Q: What are the target and the starting binder?

A: The target is a putative Arabidopsis thioredoxin, or possibly one domain of it: MFPVMVMFTARWCGPCRDMIPILNKMDSEYKNEFKFYTVNFDTEIRFTERFDISYLPTTLVFKGGEQMAKVTGADPKKLRELVKKYI

The binder is an antibody Fv, with its heavy chain (HC) and light chain (LC) each numbered sequentially: VH: QVQLVQSGGGLVQPGGSLRVSCAASGFTVGKWSMDWVRQAPGKGFEWVGRSRRKADGGTTEYAASVRGRFTISRHTSEDLLYLELNTVKTEDTAVYFCARLIIVQSRSGTLTYLAIIWGQGTMVTVSS VL: DIQMTQSPSSVSASVGDRVIITCRASQGIGSNLAWYQQKPGRAPRLLIYDASNPFSGVPSRFSGRGSGTEFTLTINSLQPEDFATYYCQQSKNLPVTFGGGTKVEIK

In silico complex, binder last:
């Protein structure tokens, strides 16, 4: 089971949108090693409540079904570090 | 559906006390930072205070105009936020709004609090 | 405290007009500026955050720009539902402060 990175985003969140192409590049770069997803903050209320999301953007990392990390803000460098850590 | 439903308010004499309530629906109030903001009749807005959730520092901040007289508190098991107005003055007459805050990173990299979800407002009138 | 000065205090306009509202901060606030719309008896509605980013569901005729100390909200083609009072708000420092408002009225 691949490790997973999930970013909570919104269309009105500029830094969130700026991260989309960065996540797409990472998804291509780590194909078959790591999975990357976005979650719409405005429509996915159950997930935002479940994972205590009150910051945008917020990124969670999961491995083996467990939450391994939570990053607030648009921080590509830290996200890449987490990918390398949990790959 | 996420919403805030306010109650309380009304008429109070100068020097008196009153409590305004803000009920969260569709979310757990204890997990969110919350603001109180007021609007005097025919005027603009004045920020009253902020209750930050524990994960954001757990602090409560007040505007200078109300510090020492107003108290923001929570009843988290019932998803309630309170504003207690004590030693009220006529200049405290306003519609009081509660608002849920989201923290959003700006393009400069700083974090800002943004009020997207607002209660409907509760009128407080301070009059002899 | 950061003072927010908003102008004009009111404007009379017709449907289809371009309306420009200016907000000035007493000190630099970067892009930490939001615009709200308020109709009588209602809570304010967020239009623009971070100076220029429209909130979800905000019509494209609303745009914001500026940084530092000077900001504008533009309504490019005023519609009947846009007659309201508009407020800017800085969130760089506590206390959060608002402009005095601009009432947009039908001519």
């Amino acid at each position: 089971m691949f490790p997973v990175m999930v970013m909570f985003t919104a269309r009105w969140c500029g830094p969130c949108r700026d991260m989309i192409p960065i996540l797409n590049k990472m998804d291509s770069e780590y194909k078959n090693e790591f999975k990357f997803y976005t979650v719409n903050f405005d429509t996915e209320i159950r997930f935002t409540e479940r994972f205590d999301i009150s910051y945008l953007p917020t990124t969670l990392v999961f491995k083996g079904g467990e939450q391994m990390a939570k990053v607030t803000g648009a921080d590509p460098k830290k996200l890449r570090e987490l990918v390398k850590k949990y790959i | 559906q996420v919403q805030l439903v306010q109650s309380g308010g009304g008429l109070v004499q100068p020097g008196g006390s009153l409590r305004v309530s803000c009920a969260a629906s569709g979310f757990t109030v204890g997990k969110w930072s919350m603001d109180w903001v007021r609007q005097a009749p025919g005027k603009g807005f004045e920020w009253v205070g902020r209750s930050r959730r524990k994960a954001d520092g757990g602090t409560t901040e007040y505007a200078a105009s109300v510090r020492g007289r107003f108290t923001i508190s929570r009843h988290t098991s019932e998803d309630l936020l309170y504003l207690e107005l004590n030693t009220v003055k006529t200049e405290d007459t306003a519609v009081y709004f509660c608002a849920r805050l989201i923290i959003v990173q700006s393009r400069s990299g700083t974090l800002t609090y943004l009020a997207i979800i607002w209660g409907q407002g509760t009128m407080v009138t301070v009059s002899s | 405290d950061i003072q927010m000065t908003q102008s004009p205090s009111s404007v009379s306009a017709s449907v289809g007009d371009r309306v420009i509202i200016t907000c000035r901060a007493s000190q630099g606030i970067g892009s930490n500026l939001a615009w709200y719309q308020q109709k009588p008896g209602r809570a304010p509605r967020l239009l623009i955050y971070d100076a220029s980013n429209p909130f979800s569901g905000v019509p494209s005729r609303f745009s914001g720009r500026g940084s530092g100390t000077e900001f504008t909200l533009t309504i490019n083609s005023l519609q009947p539902e846009d007659f309201a009072t508009y407020y800017c708000q800085q969130s760089k420092n506590l206390p959060v402060t608002f402009g005095g408002g601009t009432k947009v009225e039908i001519k």

All structures here are computed, and every outcome reflects a predicted interface rather than a measurement.

Q: Where does the antibody sit?

A: Mostly on target loops, around W12, C13 and the stretch from D52 to P57, with F41 close by. In CDR-H3, HC I103 and Q105 pair their backbones with target S54 and L56, much as β-strands do. HC V104, L114 and I116 surround target W12, together with LC Y49 and F55. HC K31 and W32 lie along target D52 to S54, and HC R107 forms a salt bridge with target D18.

Q: What does HC I116S do in the first trial?

A: It ranks far worse, so the starting design remains the template, meaning the best design so far. The CDR-H3 isoleucine rests against target W12, whereas serine makes no lasting contact. HC W32 gains a hydrogen bond to target E49, but that apparently cannot make up for losing nonpolar cover beside the indole ring.

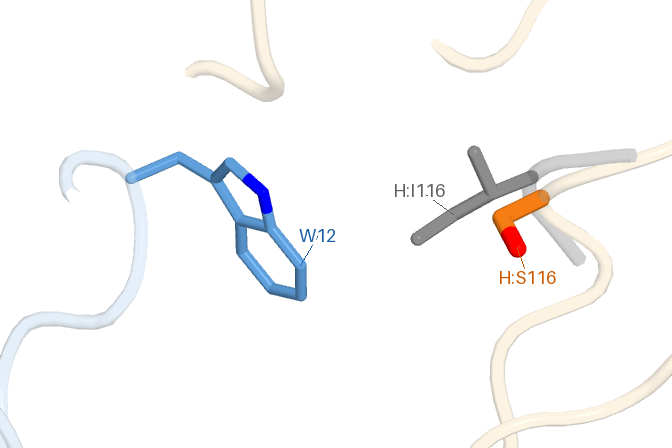
HC I116S near target W12, with the old side chain in gray, the new one in orange and target residues in blue. These views use one predicted model apiece and draw its polar contacts as dashes; the text counts only contacts that most of the models share.

Q: What about HC D56T, in CDR-H2?

A: Predicted affinity decreases, and the template keeps aspartate. The mutation removes a negative charge, but neither residue consistently touches the target, so the contacts leave the loss unexplained.

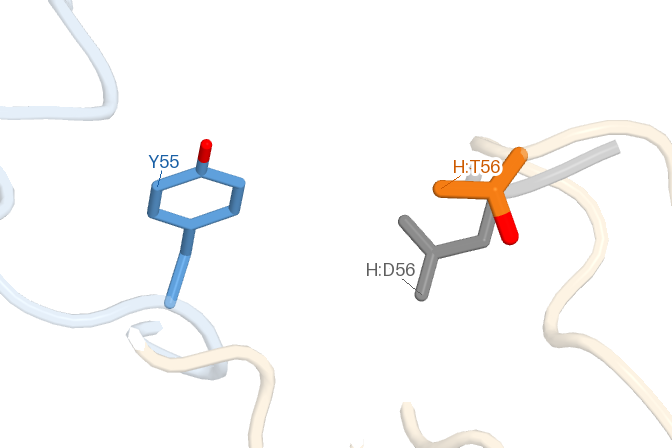
HC D56T, shown with target Y55.

Q: How does HC K31H fare, in CDR-H1?

A: It ranks better and becomes the template. Lysine merely lies against target D52. Histidine keeps that contact and hydrogen-bonds to D52, while its backbone bonds to target S54. A compact ring that can donate a hydrogen bond seems to suit this polar edge better than a long, flexible chain.

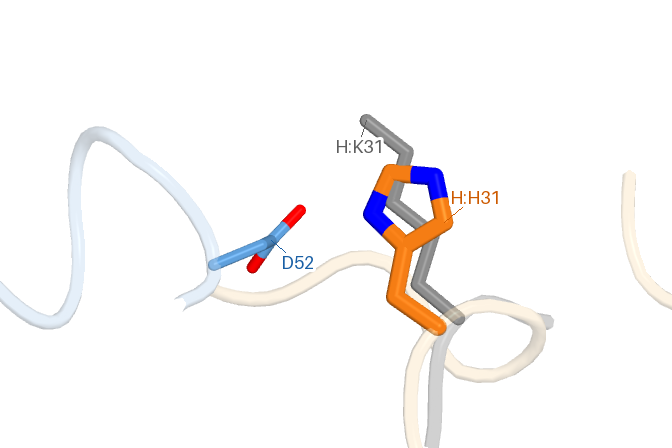
HC K31H beside target D52, with the old binder overlaid on the new pose.

Q: And HC L101F, at the base of CDR-H3?

A: This is expected to hurt and is dropped. Leucine only grazes target S54, and phenylalanine loses even that. HC H31 and W32 gain contacts around target E49, while HC H31 loses its bond to target S54 and HC I102 leaves target L56. The larger ring may be nudging its neighbors out of position.

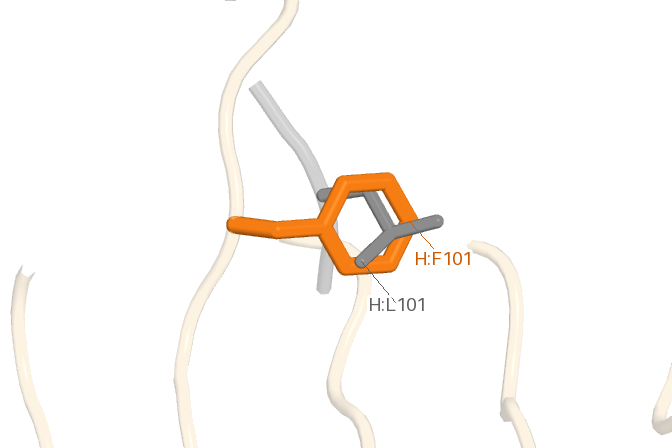
HC L101F, with no target residue near enough to draw.

Q: What happens with HC I102L?

A: Predicted affinity increases, and leucine enters the template. Both isomers sit against target F41, S54 and L56, a largely nonpolar patch. Moving the branch away from the backbone might improve the fit, but the unchanged contacts offer no clear reason.

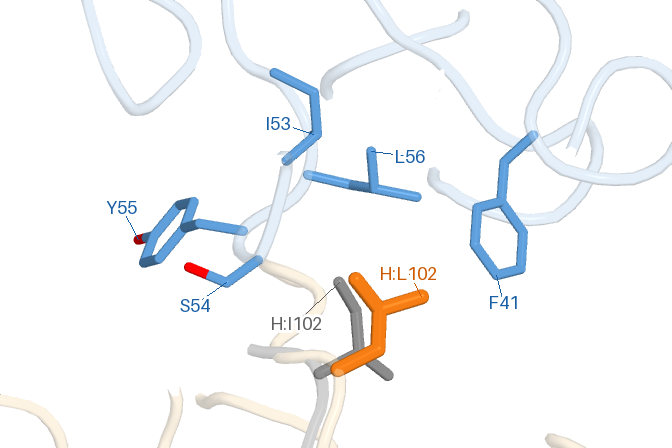
HC I102L among target F41, I53, S54, Y55 and L56.

Q: What does HC V29I do in CDR-H1?

A: The ranking is about the same, so valine stays. Neither side chain engages the target. HC Q105 picks up a contact with target P15, to no evident benefit.

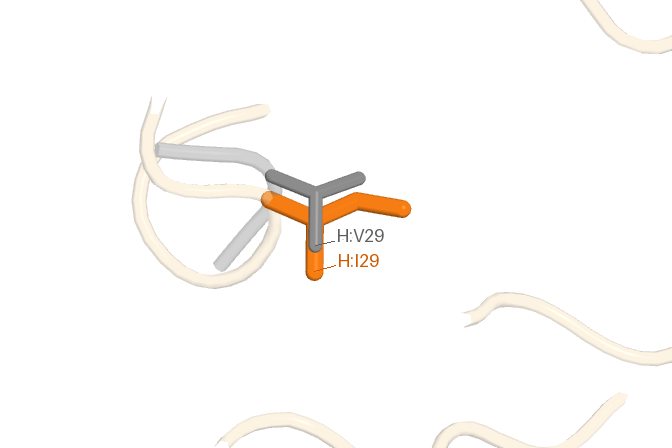
HC V29I, with no target residue close enough to show.

Q: How do HC G58F, L111P and T112L fare together?

A: The combination ranks better, and all three join the template. HC 58 in CDR-H2 and HC 112 in CDR-H3 stay off the target. Proline at HC 111 gives up leucine's contact with target Y55, while HC Q105 gains one with target P15. Proline might stiffen the loop helpfully, but no single mutation can be credited.

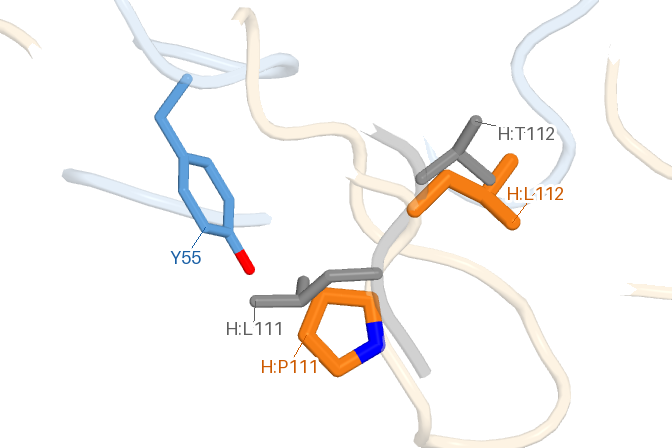
HC L111P and T112L, shown with target Y55.

Q: What about HC Y113W, in CDR-H3?

A: Predicted affinity is essentially unchanged, and the mutation is set aside. Neither ring has a lasting target contact. LC S56 gains contacts with target W12 and D42, while HC W32 loses target D52 and HC R53 loses target Y55, shifts that may cancel out.

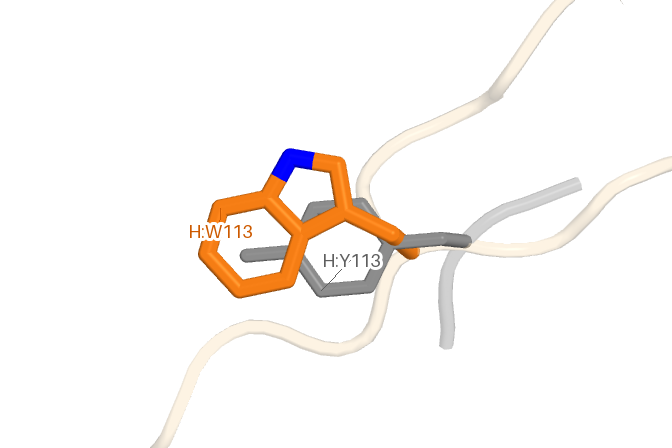
HC Y113W, with no target residue within drawing range.

Q: What does HC V29I do on this newer template?

A: Again the ranking hardly moves, and valine is retained. The position remains away from the target, and the extra carbon brings no new contact.

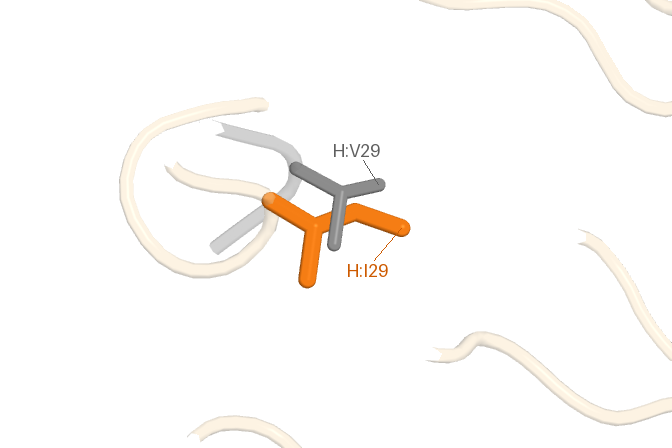
HC V29I on the newer template, with no target residue near enough to draw.

Q: And HC Q105R?

A: Predicted affinity decreases sharply, so glutamine stays. It touches target P15 and Y55 and hydrogen-bonds to the backbone of target A74. Arginine keeps the backbone pairing with target L56 and bonds to Y55, but loses P15 and A74. Elsewhere, HC W32 leaves target D52 and HC V104 leaves target C13. The neutral amide probably reaches A74 in a way the longer, charged group cannot.

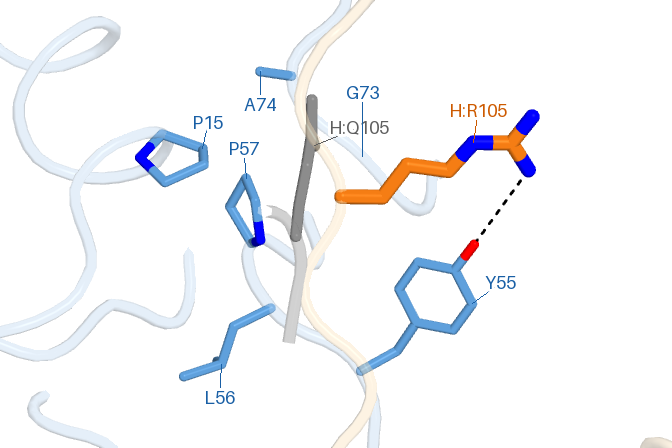
HC Q105R among target P15, Y55, L56, P57, G73 and A74.

Q: What comes of HC I103Y, Q105M and I116W?

A: They rank far worse and are discarded. HC Y103 preserves the backbone pairing and the contact with target Y55. HC W116 leans on target F41, which isoleucine only brushes in this template. HC M105 touches target P15, G73 and A74 but lacks the hydrogen bond to A74, and HC H31 and W32 lose their bonds to target D52. The missing A74 bond echoes the arginine result, though any of the three mutations could be responsible.

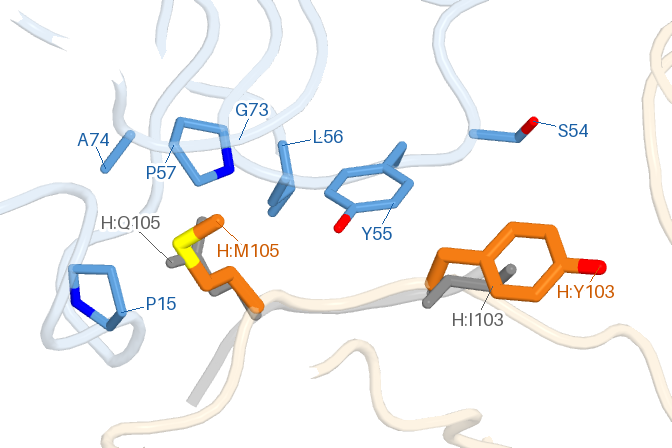
HC Q105M and I103Y, with target P15, S54, Y55, L56, P57, G73 and A74.

Q: How about HC W32I, L102H and V104I with LC Y49W?

A: This set is expected to hurt greatly, and the template stands. In the template, HC W32 covers target D52 to S54, HC L102 meets target F41 and L56, and HC V104 and LC Y49 flank target W12. The variant cannot be placed reliably, so its contacts are unknown. Removing a large ring and putting polar histidine on a nonpolar patch are plausible costs, but neither is isolated.

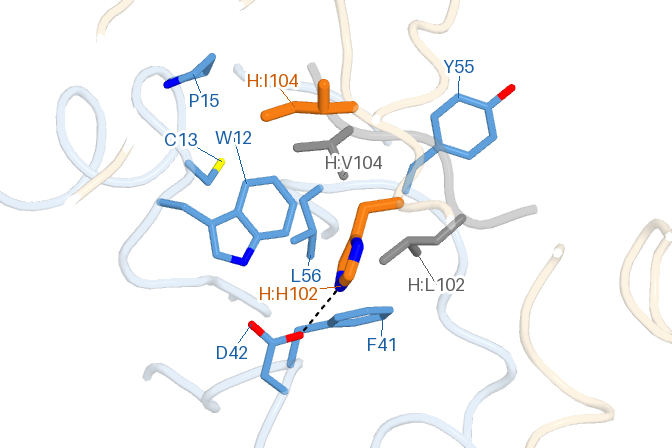
HC L102H and V104I, with target W12, C13, P15, F41, D42, Y55 and L56.

Q: What about HC H31K, W32Y, L102F and I103T?

A: Predicted affinity decreases steeply, and none is kept. HC K31 forms a salt bridge with target D52 but loses histidine's backbone bond to target S54. HC Y32 leaves D52 and bonds to the backbone of target I53. HC F102 adds target W12 and Y55, and HC T103 keeps the backbone pairing. Undoing the earlier histidine gain may contribute, and the added contacts evidently do not guarantee a better fit.

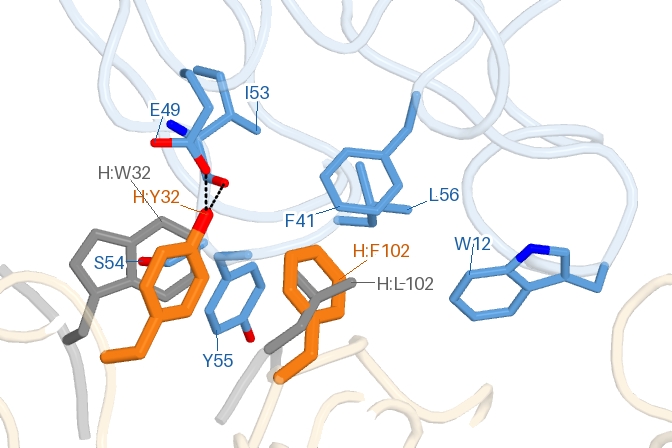
HC L102F and W32Y, with target W12, F41, E49, I53, S54, Y55 and L56.

Q: What happens with HC V104P and I116V plus LC S56R?

A: The trio ranks worse, leaving the template as it is. LC R56, in CDR-L2, adds a salt bridge to target D42. However, HC P104 keeps target W12 but loses C13, HC V116 no longer brushes target F41, and HC L114 comes away from W12. Looser nonpolar packing may outweigh the new charge pair.

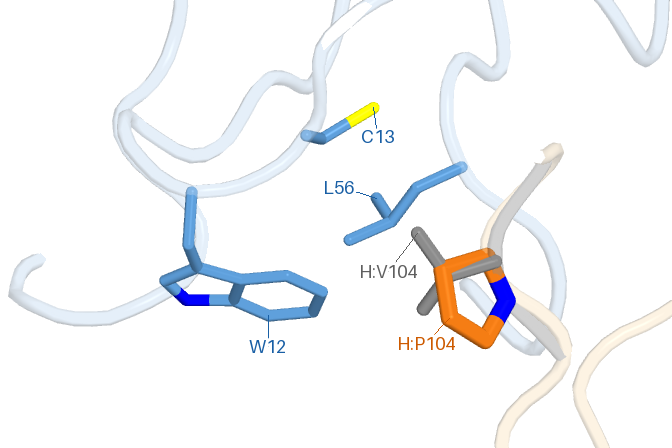
HC V104P beside target W12, C13 and L56.

Q: What does the reversal HC L102I do?

A: It makes no clear difference to predicted affinity, and leucine stays. Isoleucine keeps target F41 and S54 but loses L56. HC T28 gains bonds to target E49, and HC W32 trades target D52 for F41. Leucine's earlier advantage therefore seems to depend on the surrounding sequence.

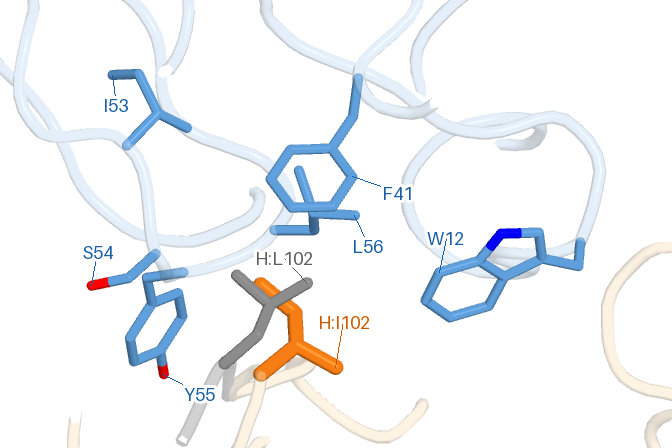
HC L102I among target W12, F41, I53, S54, Y55 and L56.

Q: How do HC R107S and Y113W fare with LC N32E and N53S?

A: They are expected to help, and all four enter the template. Serine at HC 107 gives up arginine's contacts with target G14 and P15 and its salt bridge with target D18. The other positions, including those in CDR-L1 and CDR-L2, stay off the target. HC T28 gains bonds to target E49 and HC W32 moves onto target F41, but the same shifts bring no gain in the preceding trial. HC Y113W is neutral alone, and the contacts do not reveal what drives the improvement.

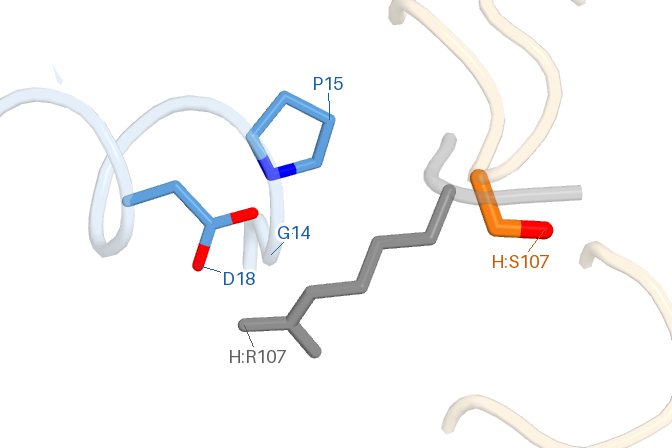
HC R107S near target G14, P15 and D18.

Q: And HC L102F, V104I and L114F with LC P54M?

A: These rank far worse and are not adopted. HC F102 touches the same target residues as leucine, and HC I104 adds target C13 to its W12 contact. HC 114 and LC 54 only skim W12, before and after. HC H31 loses its backbone bond to target S54. Every replacement is larger, so crowding is a possible cause, though the contacts do not establish it.

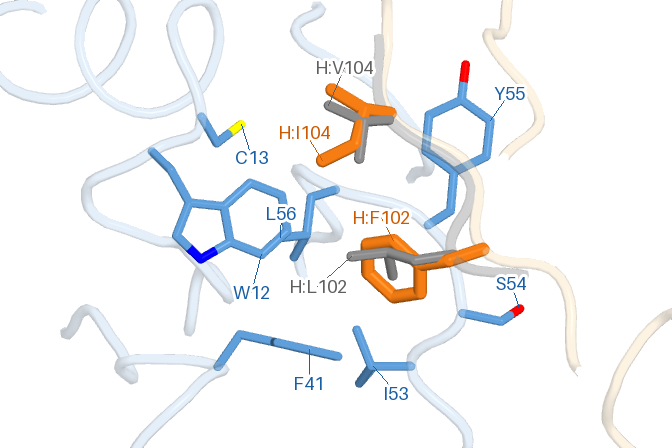
HC L102F and V104I, with target W12, C13, F41, I53, S54, Y55 and L56.

Q: Which design is best overall?

A: The template from trial 16, which ranks far better than the start and has a confidently predicted interface. It carries HC K31H, G58F, I102L, R107S, L111P, T112L and Y113W, plus LC N32E and N53S. In this model, HC P111 does rest against target Y55.

Its sequence is: VH: QVQLVQSGGGLVQPGGSLRVSCAASGFTVGHWSMDWVRQAPGKGFEWVGRSRRKADGFTTEYAASVRGRFTISRHTSEDLLYLELNTVKTEDTAVYFCARLLIVQSSSGTPLWLAIIWGQGTMVTVSS VL: DIQMTQSPSSVSASVGDRVIITCRASQGIGSELAWYQQKPGRAPRLLIYDASSPFSGVPSRFSGRGSGTEFTLTINSLQPEDFATYYCQQSKNLPVTFGGGTKVEIK

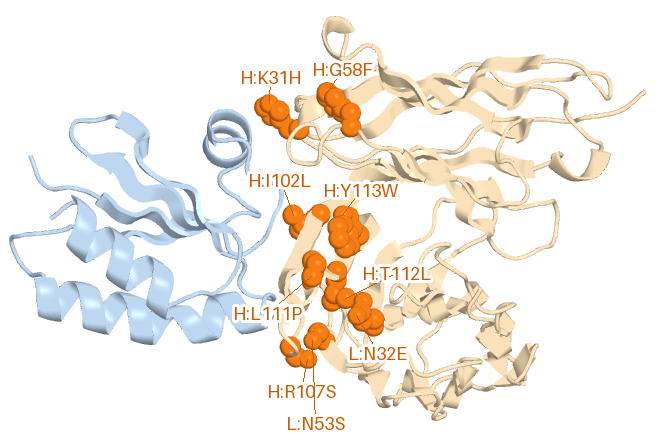
The final complex, with the target in pale blue, the binder in pale orange and side chains that differ from the start as orange spheres.

Q: What does this target want from a binder?

A: The predictions favor a CDR-H3 that pairs its backbone with target S54 and L56 through HC 103 and 105. Glutamine is preferred at HC 105, probably because it also bonds to target A74. Leucine or isoleucine at HC 102 suits the patch at target F41, and target W12 is best surrounded by nonpolar and aromatic groups such as HC V104 and LC Y49 and F55. Along target D52 to S54, the favored arrangement has histidine at HC 31, supported by HC W32 and R53.

The predictions argue against serine at HC 116, arginine at HC 105, phenylalanine at HC 101 and threonine at HC 56. Combinations that put rings at HC 102 or alter HC 32, 103 or 104 also rank worse, though individual blame is uncertain. Salt bridges alone are a poor guide: designs that add one at target D42 or D52 rank worse, while the best design does without the one at target D18.